Q: The target is prophage pi2 protein 38 from Allobaculum stercoricanis, and the binder is a 74-residue minibinder.

Target sequence: MTKDRLDKVLQAFDYPCAWGLFKTPQVPPYVIYDNGNSRNVYSDERILKTIDSFEIELYHNDYAERLKFENYLTQSGIIWQRFVSDTYISSEDVFQSIYEVVR

Starting design: GVDLDEAASRHRDPERAREIAEVLRRRAPEAYEVFVRLLREVPPEISARSLLRLALRMAWRRGGESAEIFRELQ

Folding the sequences together gives this model.
């Protein structure tokens, strides 16, 4: 997965999206994406492979909004894994879901 | 402080969380308070960078200063 392809997929969707941060406040639903973690795969003491990822954050108030986004990612051929589901952020009155997409 | 150390120890990357909090304490005290609260309240799997983003957004006074802090703490 390249950043250029991920940009095109997320920018074509119905929800506002930004790399890193929005410059102005947004009303849910909206999407923020960024570089994710890297993981090393070891054999003994040697790195066999480094796995880089993107991290996608969906801010939403409706379960249907999350399902619509996830269906869109799947239909777009994105291999995603949600590792944070529906965390309530009380100060923003919004739910946050977070996905990993391997580069 | 003790509150920061306790909150950061819960996070998946305590050293990074402390580093970010120290910068916020100096440059954006309102964001510091939000960041420390988030460390206590949200799952430890949420990255320190995501918490920084939330803290800076909720304590917005000027977009430019927040963006600069965010870029510096990559």

What is the site like?

A: It is a face of strands and loops, mixing acidic D34 and E57 with hydrophobic I32, Y59 and I89. The binder meets it mainly through helix 4. All structures and binding outcomes here are computed, with none measured in a laboratory.

Q: What do the binder changes R12→D and E41→R do in the first trial?

A: They are predicted to be very damaging. Loop residue R12 and helix 3 residue E41 only graze the target, yet the variant has no reliable pose. Both changes reverse a charge, but the contacts don't explain the loss.

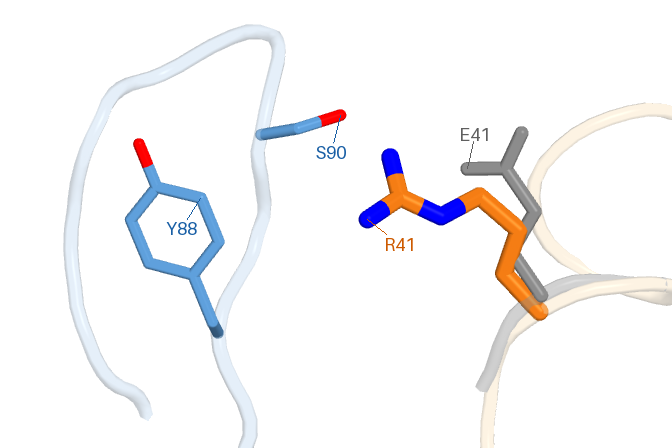
E41→R overlaid on the earlier pose near target Y88 and S90, with the old side chain gray, the new orange and target residues blue. Throughout, dashed lines are the polar contacts of just the one model drawn; only those that persist from model to model count as bonds in the text.

Q: What about L54→I, R57→N and M58→Y in helix 4?

A: This variant ranks better and becomes the working design. I54 still rests against target Y59 and I89, and Y58 against S91. N57 gives up bonds to target Y30 and E92, while binder R61 gains a hydrogen bond to the target's Q26 backbone. No single change can be credited.

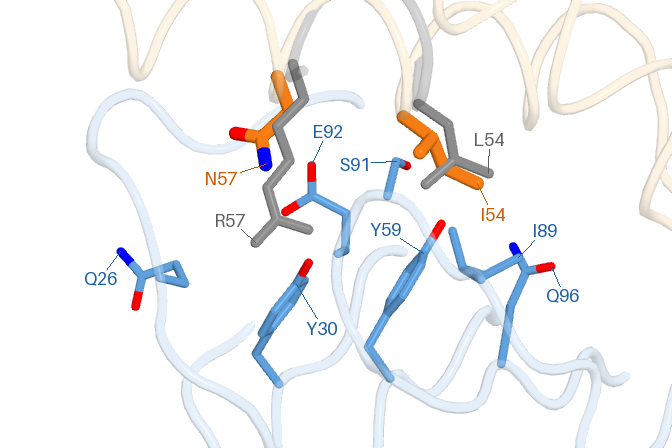
L54→I and R57→N with target Y30, Y59, I89 and E92.

Q: And I54→L, L56→Q and Y58→M?

A: The result is far inferior by the score. L54 keeps the same partners, Q56 meets target L21, and M58 shifts to target E92. Binder I46 loses its packing against target T87 and I98, which may contribute.

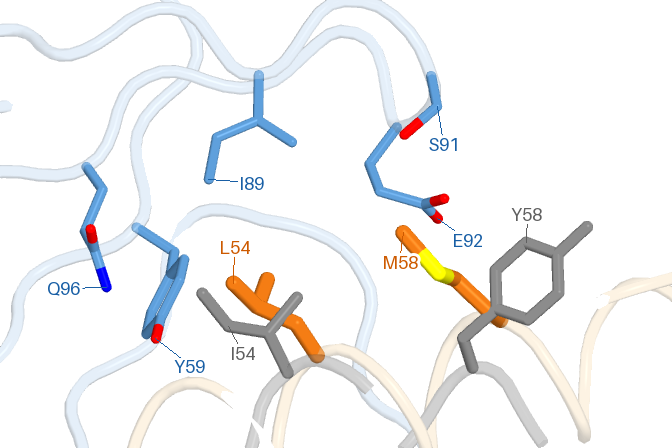
I54→L and Y58→M with target Y59, I89, S91 and E92.

Q: Suppose L56→Q and Y58→M come with V34→A in helix 3?

A: The predicted effect is positive, and all three carry forward. A34 and Q56 only brush the target, M58 again lies against target E92, and binder R53 adds packing against target D34 and E57. Comparison with the previous trial points to keeping I54, gaining A34, or both.

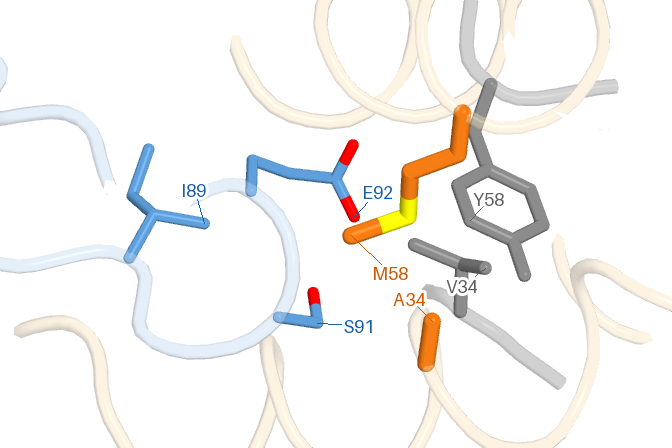
Y58→M and V34→A with target I89, S91 and E92.

Q: How do R37→Y, E41→V and R49→L fare?

A: They rank far worse, with no dependable pose. R37 is peripheral, but E41 hydrogen-bonds to target S90 and R49 forms a salt bridge with target D34. Hydrophobic replacements presumably forfeit both links.

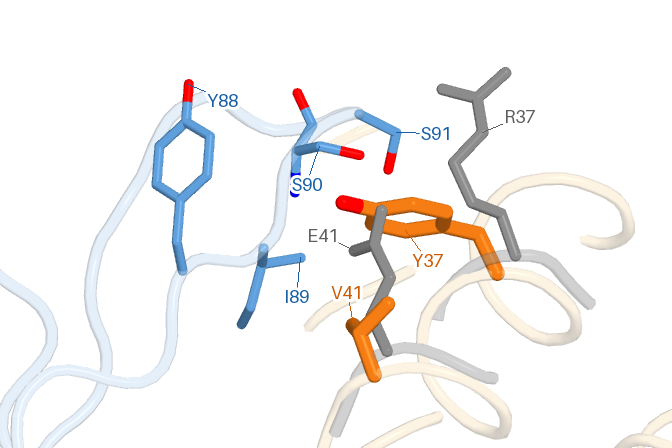
E41→V and R37→Y overlaid on the earlier pose near target S90 and S91.

Q: What happens with E41→R and R53→L?

A: The pair is predicted to be strongly deleterious, and the binder's placement becomes uncertain. R53 normally bridges target D34 and E57 and hydrogen-bonds to the G20 backbone. Leucine can do neither, though losing E41 may also matter.

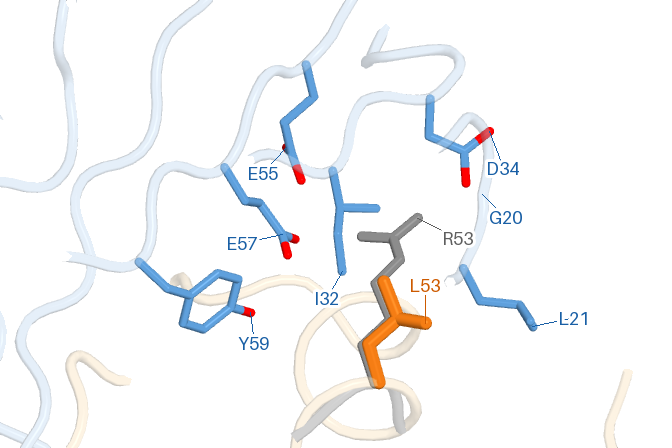
R53→L overlaid on the earlier pose near target G20, D34 and E57.

Q: What of E41→S, I46→V and I54→L?

A: These rank much worse. S41 loses the hydrogen bonds to target S90, while V46, in a loop, and L54 keep their partners. Serine may be too short, or leucine's different branching may fit less well.

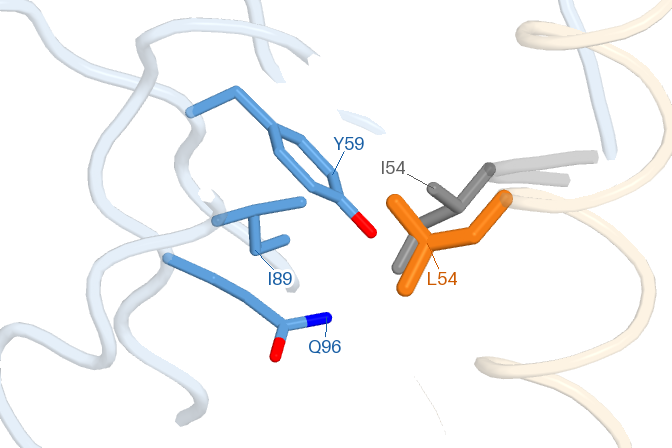
I54→L with target Y59, I89 and Q96.

Q: And L38→A in helix 3 with W60→Y in helix 4?

A: Together they are predicted to be neutral, so the working design stays. Where L38 presses against target I89, alanine only skims it. Y60 keeps target T24 and P25 but loses K23, suggesting that a smaller aromatic ring can cover this loop.

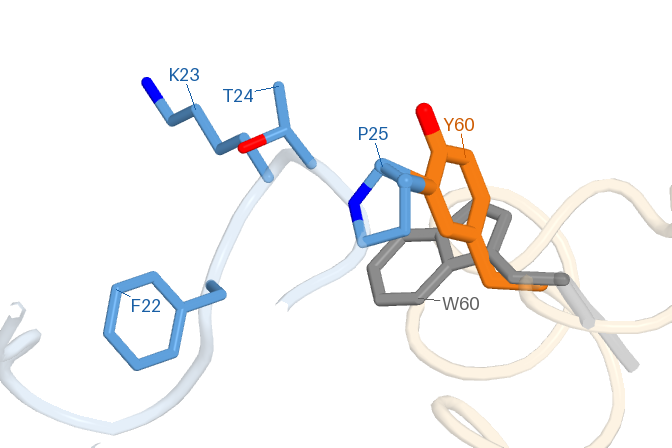
W60→Y with target K23, T24 and P25.

Q: How about E45→D, R53→Q and R61→V?

A: The predicted effect is strongly negative, leaving no trustworthy pose. Loop residue E45 makes little contact, but uncharged Q53 and V61 cannot replace the arginines' salt bridges to target D34, E57 and E92, a likely cause.

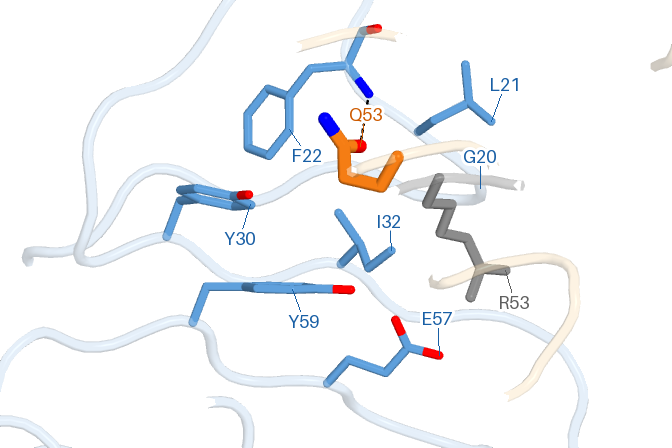
R53→Q with target G20, I32 and E57.

Q: What comes of N57→R and G64→E?

A: This pair is superior by the score and joins the working design. N57 scarcely reaches the target, whereas the restored arginine lies against target P28 and Y30, hydrogen-bonds to Y30 and pairs with E92. Loop residue E64 has no lasting contact, so arginine's reach and charge are the likelier explanation, although the trial doesn't isolate them.

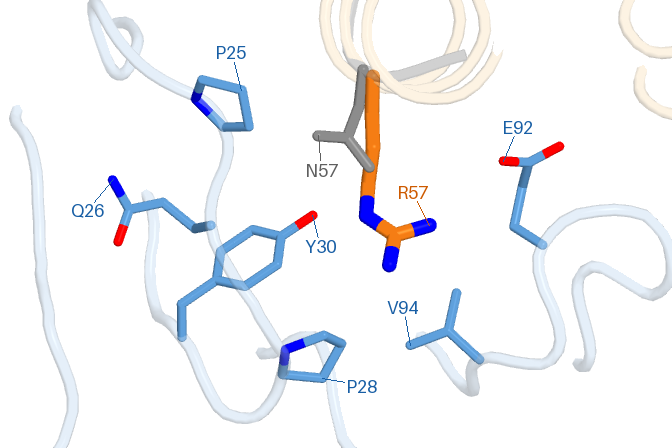
N57→R with target P28, Y30 and E92.

Q: What about E45→D, R53→K and R62→K?

A: They rank far worse despite preserving every charge. D45 remains peripheral. K53 keeps both salt bridges but loses the bond to target G20, and K62 lacks arginine's bridge to target E92. Arginine's broad hydrogen-bonding tip may matter beyond its charge.

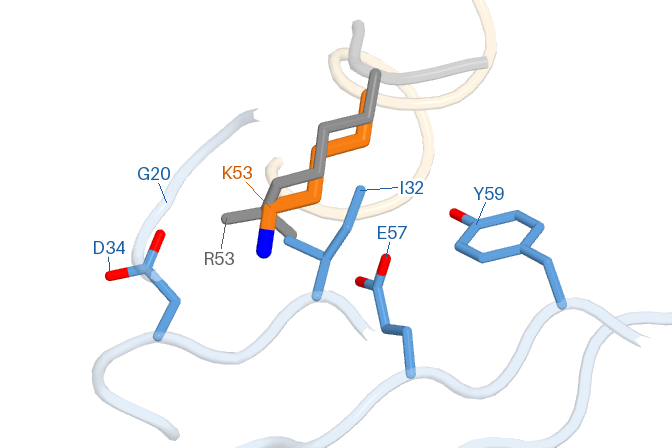
R53→K with target G20, D34 and E57.

Q: And V42→F, R57→V and E68→Y?

A: The set is predicted to be highly damaging, and no pose is convincing. Valine cannot reproduce R57's bonds to target Y30 and E92. In the binder's loops, tyrosine removes the charge that pairs with target K23, and phenylalanine may crowd target T87.

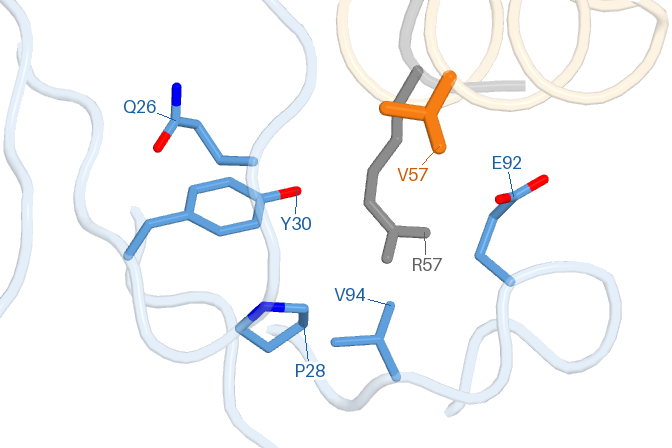
R57→V with target P28, Y30 and E92.

Q: How do E45→I, W60→I and R61→Y compare?

A: They are much inferior by the score. I45 gains target F83, but I60 holds only P25 of the target's K23–P25 stretch. Y61 trades target S91 and E92 for P25 and Q26. Binder R53 also loses its bond to target G20, suggesting a wider disturbance.

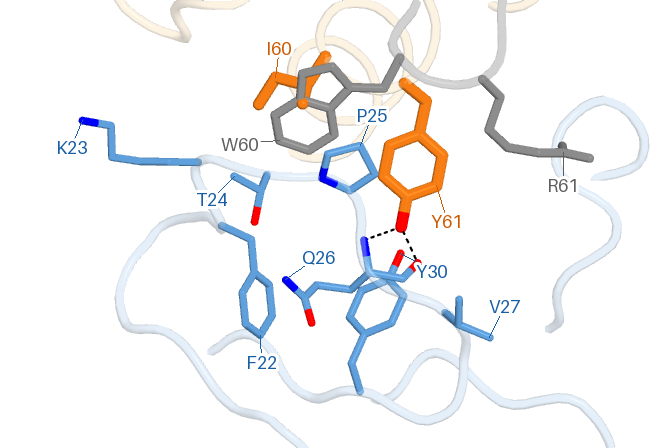
W60→I and R61→Y with target K23, T24, P25 and Q26.

Q: What do E41→T, R53→Q and R61→Y give?

A: A large negative effect is predicted, with the pose unresolved. The original side chains bond to target S90, D34, E57 and E92, so several polar anchors are probably lost together.

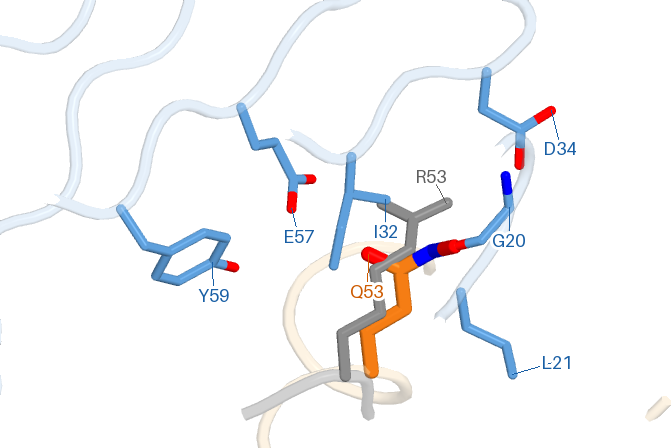
R53→Q with target I32, D34 and E57.

Q: What about R57→P and W60→T?

A: That variant ranks far worse and cannot be placed reliably. Proline lacks arginine's bonding groups and may distort helix 4, while threonine offers much less surface to the target's K23–P25 loop.

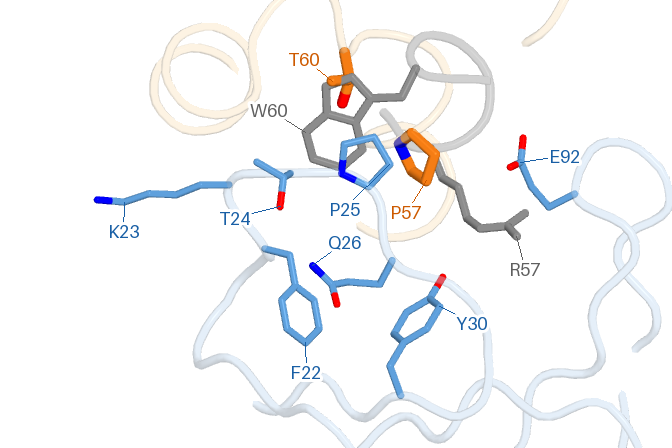
R57→P and W60→T with target K23, P25, Y30 and E92.

Q: And R49→H, R53→Y and I54→E?

A: These are predicted to be severely deleterious, with no clear pose. Both arginines facing target D34 are gone, and a charge is probably costly where I54 meets hydrophobic target Y59 and I89.

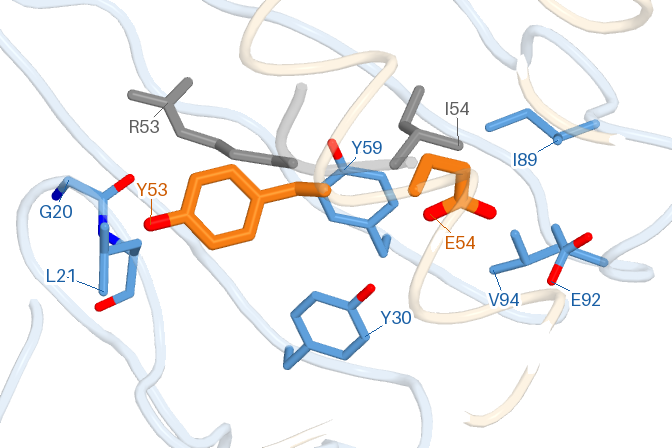
R53→Y and I54→E overlaid on the earlier pose near target G20, Y59 and I89.

Q: What if those positions take R49→Q, R53→M and I54→K?

A: This too ranks far worse, and its pose is uncertain. The same salt bridges are unavailable. Either charge may be unwelcome at binder position 54, but the accompanying changes prevent a firm conclusion.

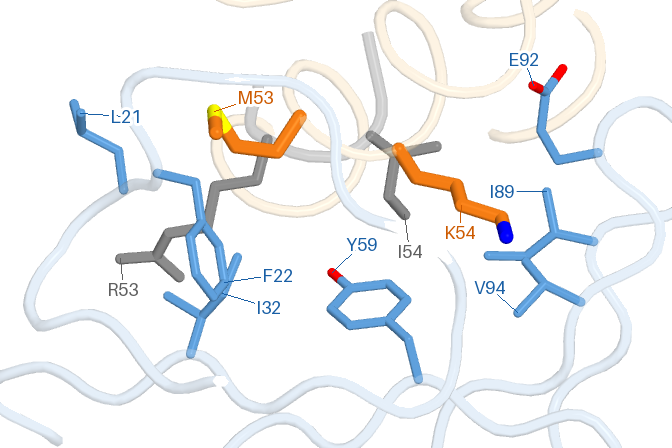
R53→M and I54→K overlaid on the earlier pose near target I32, Y59 and I89.

Q: Which design is best overall?

A: The working design from the trial of N57→R and G64→E ranks far better than the start and has a confidently predicted interface. Its net changes are V34→A, L54→I, L56→Q and G64→E, since positions 57 and 58 return to their starting residues.

Final design: GVDLDEAASRHRDPERAREIAEVLRRRAPEAYEAFVRLLREVPPEISARSLLRIAQRMAWRRGEESAEIFRELQ

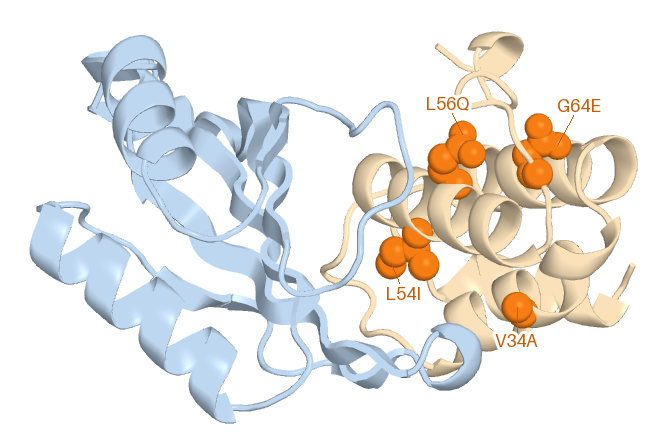
The final complex, with the target pale blue, the binder pale orange and side chains that differ from the start as orange spheres.

Q: What does this target want from a binder?

A: The predictions favor a helix presenting arginines to the target's acids: binder R49 to D34, R53 to D34 and E57, and R57, R61 and R62 to E92. Binder S50, never varied, adds hydrogen bonds to target E57 and Q96.

They also favor isoleucine at binder position 54 against target Y59 and I89, an aromatic ring at 60 over target T24 and P25, and glutamate at 41 beside target S90.

They disfavor replacing R53, even with lysine, or E41, as well as a charge at 54, proline at 57 or a smaller, nonaromatic side chain at 60. Because every trial combines changes, each of these preferences remains an inference.